# Mutating an antibody Fv against a Pseudomonas PepSY domain protein

The target is a PepSY domain-containing protein from Pseudomonas: MKLMPALFAAVALTAAAGVAHADIGPDEVIRLYKSGTVGDFEQFNKQALAAHPGFTIHDTELDKTVTGQLVYQIELKGPNRAEWNYDVDAKTGKVVRNAEDH

The starting Fv, with its heavy (HC) and light (LC) chains each numbered sequentially: VH: EVQLLESGGGLVQPGGSLRLSCAASGFTLDDYRMSWVRQAPGKGLEWVSSIRDYSGNTYYADSVKGRFTISRDNSKNTLYLQMNSLRAEDTAVYYCARFDTDMSEDGTSENVWGQGTTVTVSS VL: QAVLTQPASLSASPGASASLTCTLRSGINILLAQTYWYQQKPGSPPQYLLRYFHDFLKQQGSGVPSRFSGSKDASANAGILLISGLQSEDEADYYCMIYHRRIFVFGGGTKLTVL

The predicted pose of the binder on its target:
């Protein structure tokens, strides 16, 4: 289990979640995607589902933290009504949060 | 067989109230996100409201916020739409729908529509 | 206030392909949204065709022929329904729907005519 970066990432995401996240407009998302500033969302979704067998993706979001980090947030739903937040650095795919939600 | 059957439509005056029902069979309502969608005569489809599986969190289109309330009774496997302060622009066929928003590689549920119930808001 | 725009009508010949577009005009990024497609014939409720998030996460409706497929055009901020090998029974109204941030948005619909 080499997901201990999730402990570091969960702290960073929690701080960012409390701040007014400006919506990233569709033109900006397209530009970030084409420029390589954000990675492949399909690969991040595969990564999340592989880490949580039997879960489904419920929702996704691209947000910017107060420090300017782009985070791709994946909400997962499990078979026993379990809900998880699986968030990755949007450029690299490194896990920044992998925690059960309430 | 999965089925949705709406009822409770009718003629009502502006400012009036009406409650729609949607009886579900072939599945457990609480396991799925359920929605109301309307279609005005000769117009397109408009999402009205949804209630989330399990949590029961509710969501509304801006056009109906504060006037409409979605709810469910799991013991009757029935979805409801309470419509208050009705306006002429609320005139439509109202559909009950199961919209599954959960995605996985292997398994998802299909979206299902009822047959609709007609609401007419007229003086 | 998301707005989802579809062309009002489209015509194509039997055996040809039709590409139906569904363009997001505000607030929501097509790459982050689930797209759904429905067919509606006069006097009937809509019928589910398919949904598409990306090639890894998609679903064909039960009994829907494989000549119906979904995709996205990221540069146009649009979802796409492709119907290949058009048949006369494909003549119908087609609606797209987007799910994102707990809300659904429908497009205005496209009337497809097969001539």
């Amino acid at each position: 289990m080499k997901l201990m970066p999730a402990l570091f990432a969960a702290v960073a995401l929690t701080a960012a979640a409390g701040v007014a996240h400006a919506d990233i407009g569709p033109d900006e998302v397209i530009r970030l995607y084409k420029s390589g500033t954000v990675g492949d969302f399909e690969q991040f979704n595969k990564q999340a589902l592989a880490a949580h067998p039997g879960f489904t993706i419920h929702d996704t979001e691209l947000d910017k933290t107060v420090t300017g980090q782009l985070v791709y947030q994946i909400e997962l739903k499990g078979p026993n009504r379990a809900e998880w937040n699986y968030d990755v650095d949007a450029k690299t795919g490194k896990v920044v949060r992998n925690a059960e939600d309430h | 067989e999965v089925q949705l059957l709406e009822s409770g439509g009718g003629l009502v005056q502006p400012g009036g109230s009406l409650r729609l029902s949607c009886a579900a069979s072939g599945f457990t309502l609480d396991d799925y996100r359920m929605s109301w969608v309307r279609q005005a005569p000769g117009k397109g489809l408009e999402w009205v409201s949804s209630i989330r599986d399990y949590s029961g969190n509710t969501y509304y289109a801006d056009s109906v916020k504060g006037r409409f309330t979605i709810s469910r009774d799991n013991s009757k496997n029935t979805l409801y739409l309470q419509m208050n302060s009705l306006r002429a622009e609320d005139t439509a066929v109202y559909y009950c729908a199961r919209f599954d928003t959960d995605m996985s590689e292997d398994g998802t549920s299909e979206n299902v529509w009822g047959q609709g119930t007609t609401v007419t808001v007229s003086s | 206030q998301a707005v989802l725009t579809q062309p009002a009508s489209l015509s194509a010949s039997p055996g040809a392909s039709a590409s139906l577009t569904c363009t997001l005009r505000s607030g929501i990024n097509i790459l982050l949204a689930q797209t759904y497609w429905y067919q509606q014939k006069p006097g009937s409720p809509p019928q589910y065709l398919l949904r598409y998030f990306h090639d890894f996460l998609k679903q064909q409706g039960s009994g829907v022929p494989s000549r119906f497929s979904g995709s996205k055009d990221a540069s146009a901020n649009a979802g796409i329904l492709l119907i290949s090998g058009l048949q006369s029974e494909d003549e119908a109204d087609y609606y797209c729907m987007i799910y994102h941030r707990r809300i659904f948005v429908f497009g205005g619909g496209t009337k497809l005519t097969v001539l």

All structures and outcomes here are model predictions, untested in the lab.

1. What happens when HC R33Y, HC Y54Q and LC R102W are made together? Predicted affinity increases, and this variant becomes the baseline. HC 33 loses its hydrogen bond to target H58, while HC Q54 lies against target E83 as well as R81. LC 102 gives up salt bridges to target D59 and E75, and the tryptophan only brushes those residues, L13 and H58. Among the shifts elsewhere, HC T101 gains a hydrogen bond to target H58, and LC Q34 gains one to its backbone. That rearrangement may help, but no single mutation can take the credit.

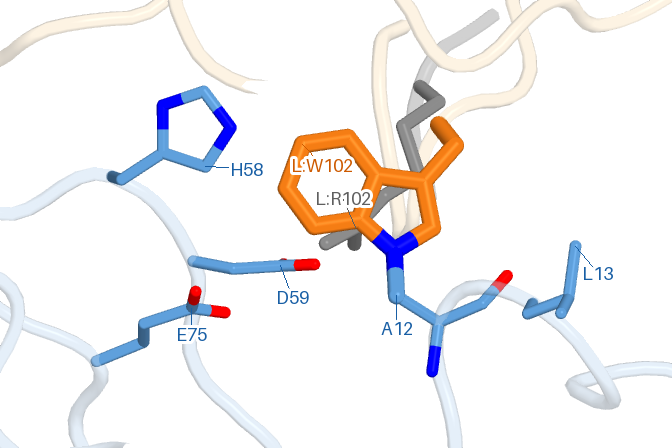
LC R102W, with the old side chain in gray, the new one in orange, and target A12, L13, H58, D59 and E75 in blue. In every panel, a dashed line is a polar contact in that particular model; only those that persist from model to model count as bonds in the text.

2. What does HC Q54Y, a return to the starting residue, do? Computed binding goes up, and the tyrosine is kept. Both side chains rest against target R81 and E83, but tyrosine also hydrogen-bonds to E83. Its flat ring may offer arginine a better surface than glutamine does, and this round alone cannot tell whether the hydrogen bond matters.

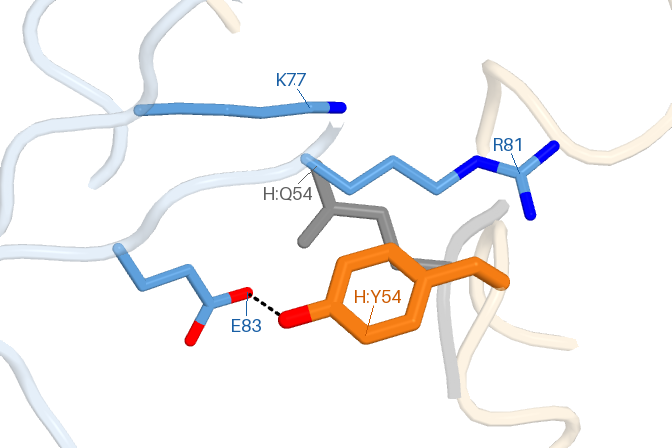
HC Q54Y beside target K77, R81 and E83.

3. Does removing a side chain with HC Y33G make a difference? Predicted affinity is about the same, so the baseline stays. In the current baseline, this tyrosine sits against target H58, whereas glycine makes no lasting contact. The ring therefore seems to contribute little.

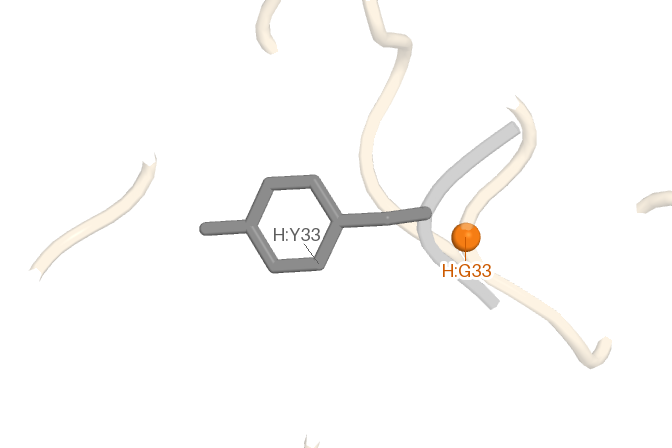
HC Y33G, with the old binder laid onto the new pose.

4. How do HC Y33F, LC F53P and LC Y99I fare as a set? They are predicted to impair binding severely and are dropped. In the baseline, HC Y33 touches target H58, LC F53 covers target T60, and LC Y99 lies against target D59 and hydrogen-bonds to it. The model cannot place the variant reliably, so its contacts are unknown. Since HC 33 tolerates even glycine, the LC mutations are likelier causes: proline could distort CDR-L2, and isoleucine lacks tyrosine's hydroxyl.

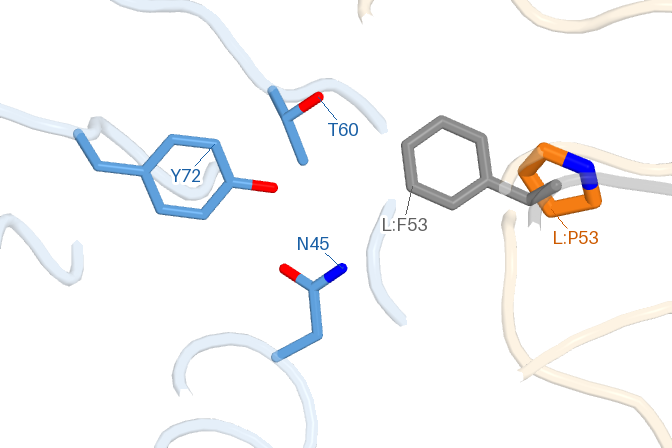
LC F53P laid onto the earlier design's pose, near target N45, T60 and Y72.

5. What about exchanging leucine for its isomer with LC L57I? Computed binding goes down sharply, and leucine stays. This CDR-L2 residue only grazes target N45, L49 and I57, and the variant has no dependable bound structure. Isoleucine branches closer to the backbone, so the loop may rely on leucine's particular shape, but such light contacts do not explain so large an effect.

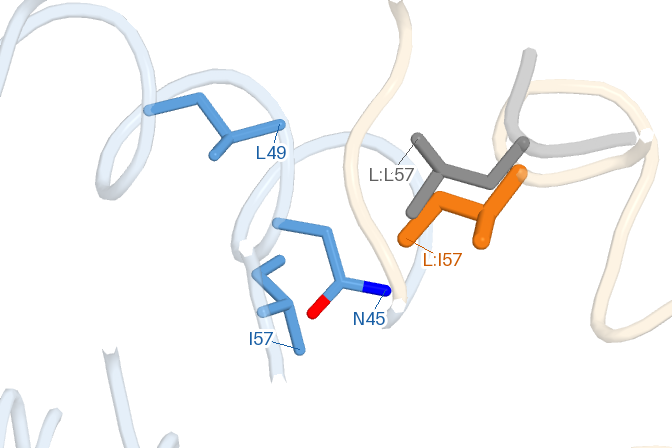
LC L57I laid onto the earlier design's pose, near target N45, L49 and I57.

6. How does CDR-L3 respond to LC R101S? The variant is far less likely to bind, by the model, and is set aside. In the baseline, LC R101 uses its backbone to hydrogen-bond to target D59. Serine could in principle do the same, but its placement on the target is uncertain. The arginine forms salt bridges with target D23 and E61 in the starting design, which suggests that its charge suits this acidic patch.

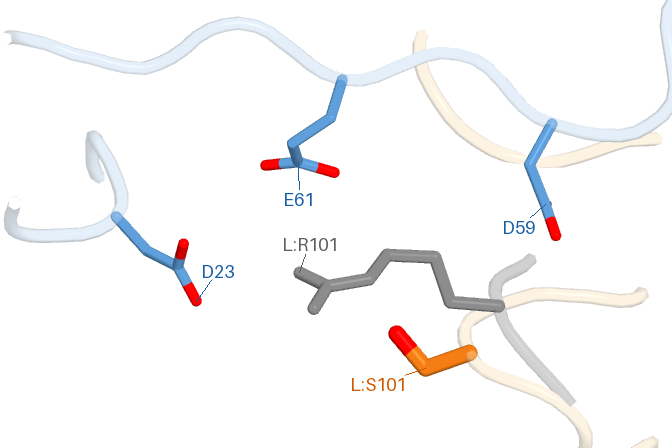
LC R101S laid onto the earlier design's pose, near target D23, D59 and E61.

7. What if LC L57R puts a positive charge in CDR-L2? Predicted affinity decreases greatly, leaving the baseline unchanged. Leucine's glancing contacts with target N45, L49 and I57 give way to a salt bridge with target E42, and the Fv docks differently. Together with the isoleucine result, this hints that leucine helps hold the loop in a suitable shape.

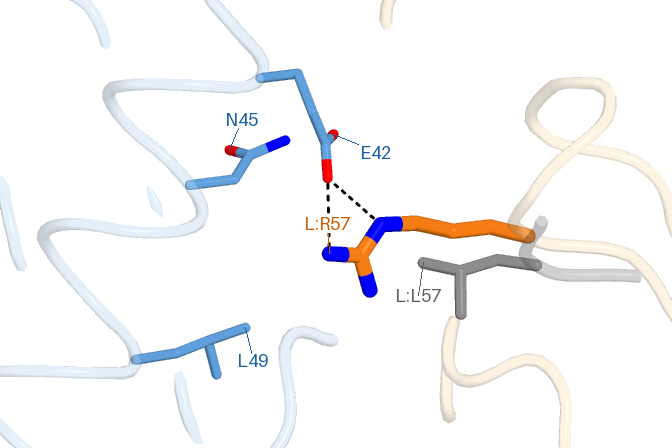
LC L57R near target E42, N45 and L49, with the old binder laid onto the new pose.

8. What comes of combining HC R52Q, LC L32I and LC F56N? Computed binding goes down steeply, and none is carried forward. Beforehand, HC R52 pairs with target E75 and E83, LC L32 nestles against target F41 and E61, and LC F56 lies along target E42 and K46. No trustworthy complex emerges afterward. The lost charge, the altered branching or the missing aromatic ring could each be responsible.

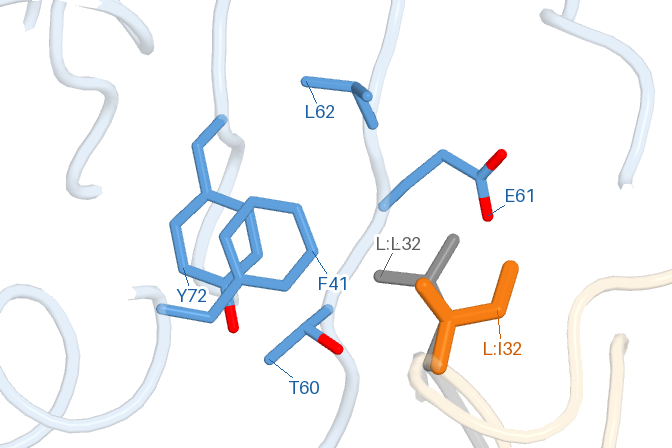
LC L32I laid onto the earlier design's pose, near target F41, T60, E61, L62 and Y72.

9. What does the charge reversal LC D55R do? It is predicted to impair binding, so aspartate remains. The aspartate makes only marginal contact with target E42, whereas arginine forms a salt bridge with it. That looks favorable on paper, and the contacts do not account for the result.

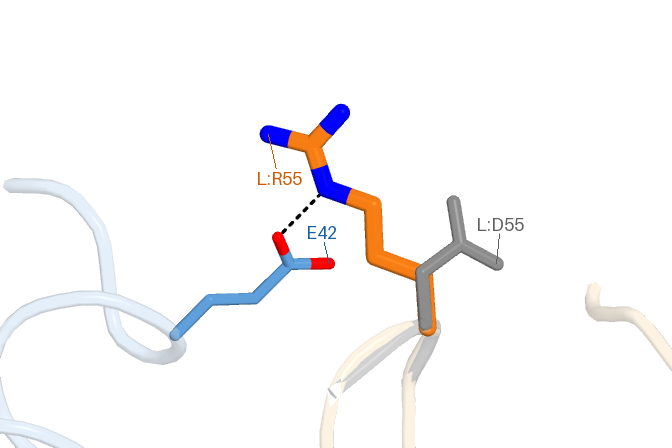
LC D55R beside target E42.

10. How does LC N29F, a polar-to-aromatic swap in CDR-L1, turn out? Predicted affinity increases, and the mutation joins the baseline. Asparagine touches target P26 and V29 and hydrogen-bonds to the P26 backbone. Phenylalanine instead spreads across target V29, I30, Y33 and F41, a largely nonpolar helical surface. LC L57 also settles against target L49, and framework residue LC A74 against target Y33. Covering this hydrophobic patch is probably worth more than the lost hydrogen bond.

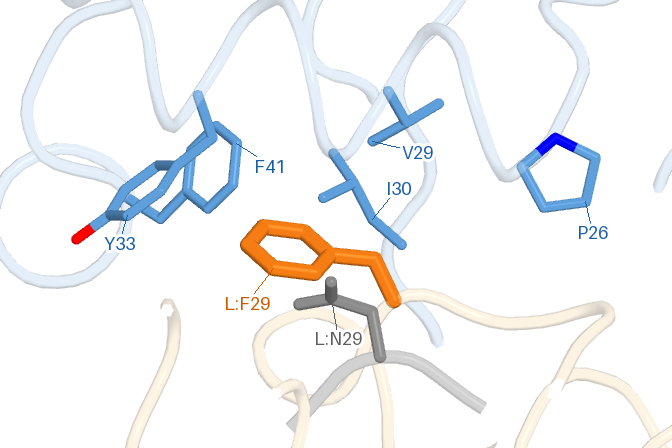
LC N29F among target P26, V29, I30, Y33 and F41.

11. What happens when LC F29L makes that side chain aliphatic? Computed binding holds roughly steady, and the baseline keeps phenylalanine. Leucine still meets target V29 and I30 but loses the packing against target Y33 and F41. Hydrophobic contact around V29 and I30 thus appears sufficient, with or without a ring.

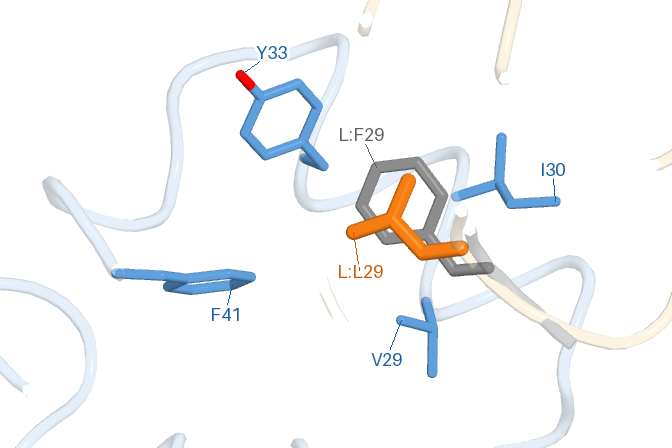
LC F29L with target V29, I30, Y33 and F41.

12. What is the effect of HC M103Y in CDR-H3? By the model, this variant is much less likely to bind, and methionine is retained. Both residues lie against target I57 and form a backbone-to-backbone hydrogen bond with it. Tyrosine also extends over target H58, D59 and T60, and LC R101 gains a salt bridge to D59. However, LC Q34 loses its hydrogen bond to the target H58 backbone, and LC Y99 loses its hold on D59. The bulky ring may crowd these LC residues off the target strand.

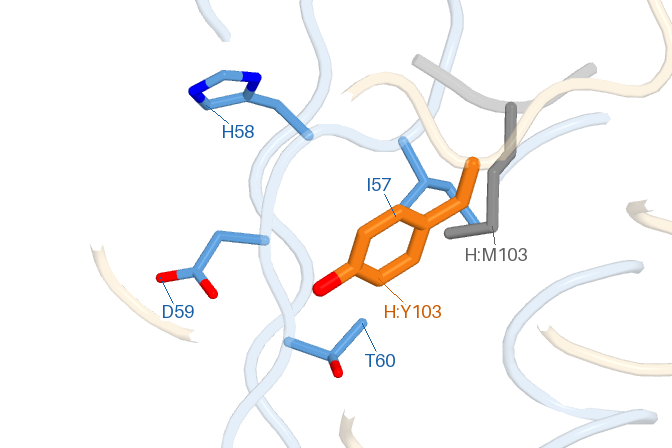
HC M103Y alongside target I57, H58, D59 and T60.

13. How does lysine fare near that strand in LC Y99K? Predicted affinity decreases, and the mutation is not kept. Tyrosine hydrogen-bonds to target H58 and D59 and leans on D59, while lysine hardly engages either, despite carrying the opposite charge to D59. The LC Q34 hydrogen bond and some LC L31 and LC L57 packing also disappear, although HC contacts with target T56 and E83 form. A rigid ring with a polar tip seems to fit here better than a flexible charge.

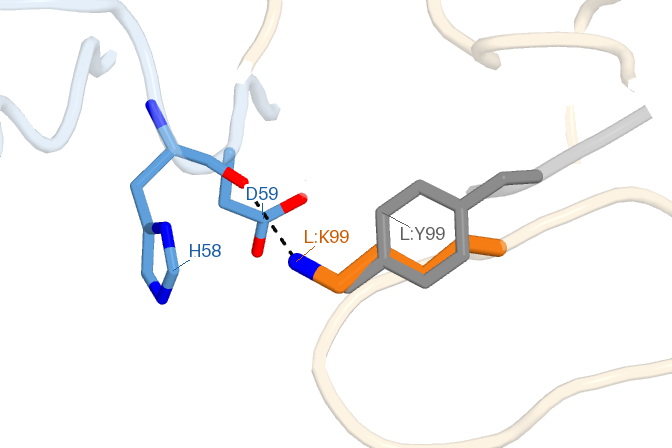
LC Y99K next to target H58 and D59.

14. Where do HC R52K, HC D102T and LC L31D lead together? Computed binding goes down a long way, and the baseline stands. HC K52 forms a salt bridge with target E83, which the arginine only skims in this baseline, but it also approaches the positive target K77. HC T102 still touches target T56 but lacks aspartate's salt bridge to K77 and hydrogen bond to H58. LC D31 abandons leucine's packing against target Y33 and F41. Poorer charge matching and lost hydrophobic contact are both plausible causes, and this round cannot separate them.

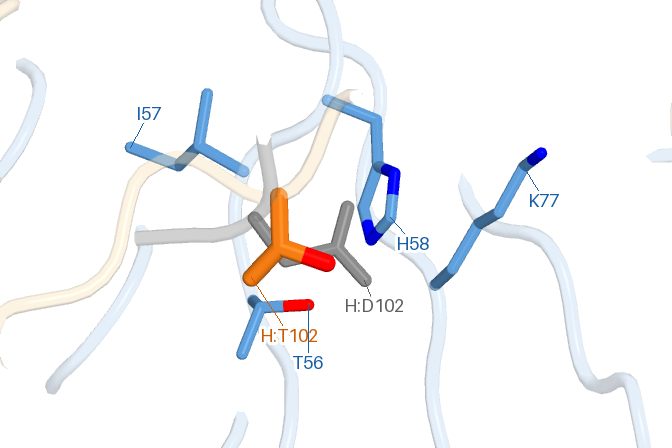
HC D102T with target T56, I57, H58 and K77.

15. What does LC H54K do in CDR-L2? It is predicted to impair binding substantially, so histidine stays. Both side chains lie against target E42, but only histidine hydrogen-bonds to target N45, and lysine gains no salt bridge in return. HC S104 also loses contact with target T56, and LC Q34 with the target H58 backbone. Histidine may therefore help seat the whole Fv.

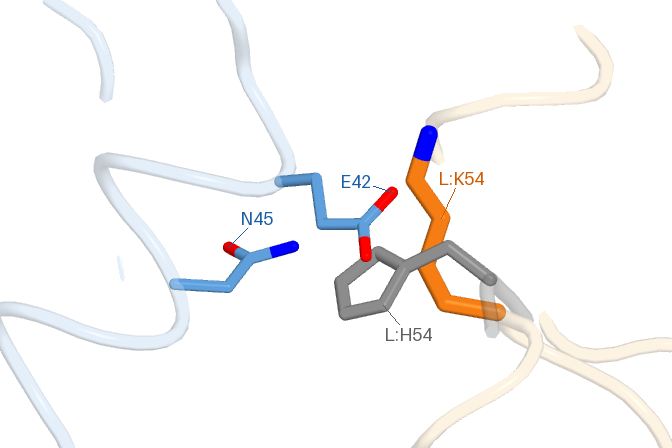
LC H54K beside target E42 and N45.

16. What follows when HC Y54F removes a hydroxyl? Predicted affinity is essentially unchanged, and the baseline keeps tyrosine. Phenylalanine preserves the contact with target R81 but cannot hydrogen-bond to target E83. Read alongside round 2, this suggests that tyrosine's advantage over glutamine comes mainly from its ring.

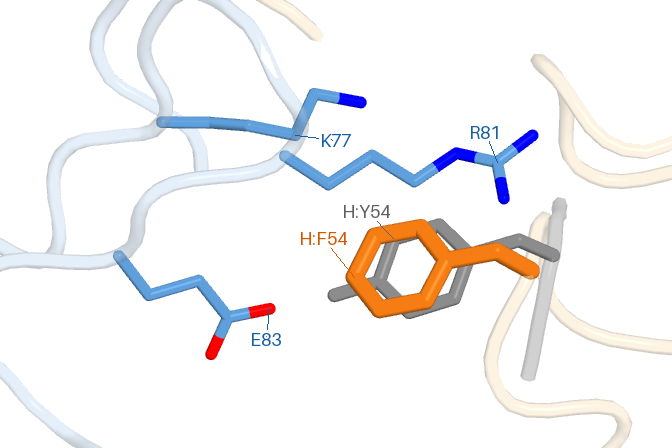
HC Y54F near target K77, R81 and E83.

The best design overall is the baseline from round 10, which differs from the start by HC R33Y, LC N29F and LC R102W. Its predicted binding is far better than the starting design's, and its interface is modelled with confidence.

Its sequence is: VH: EVQLLESGGGLVQPGGSLRLSCAASGFTLDDYYMSWVRQAPGKGLEWVSSIRDYSGNTYYADSVKGRFTISRDNSKNTLYLQMNSLRAEDTAVYYCARFDTDMSEDGTSENVWGQGTTVTVSS VL: QAVLTQPASLSASPGASASLTCTLRSGIFILLAQTYWYQQKPGSPPQYLLRYFHDFLKQQGSGVPSRFSGSKDASANAGILLISGLQSEDEADYYCMIYHRWIFVFGGGTKLTVL

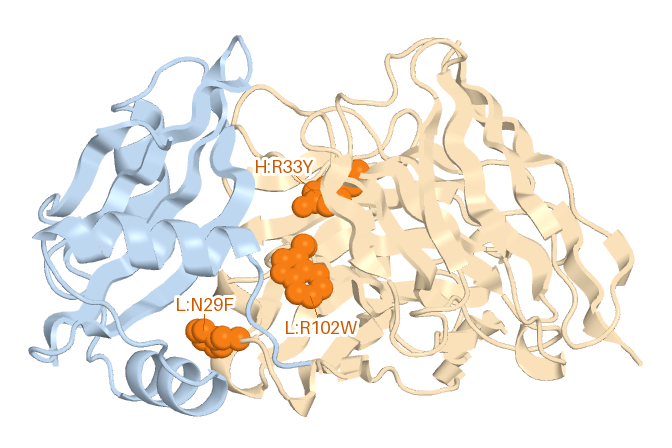
The whole final complex, with the target in pale blue, the binder in pale orange and the side chains that differ from the start as orange spheres.

What does this target want from a binder? On the helical patch formed by target V29, I30, Y33 and F41, the predictions favor hydrophobic side chains: phenylalanine or leucine at LC 29, next to leucines at LC 31 and LC 32, although those two are mutated only in combinations. Near target E42, N45 and L49, they favor a hydrogen-bonding histidine at LC 54 and leucine at LC 57.

Along the target strand from T56 to E61, the predictions favor an intact polar network. HC M103 pairs with the target I57 backbone, while HC T101, HC D102 and LC Q34 hydrogen-bond to target H58. Tyrosine at LC 99 and arginine at LC 101 engage the acidic stretch around target D59 and E61. The basic target residues K77 and R81 are met by HC aspartates, with an aromatic ring preferred at HC 54. HC 33 appears permissive.

The predictions argue against a bulky ring at HC 103, serine at LC 101, isoleucine at LC 57, and the positive charges tried at LC 54, 55, 57 and 99. An added salt bridge or a broader contact does not by itself raise predicted affinity, so each mutation is best judged by what happens to the rest of the interface as well.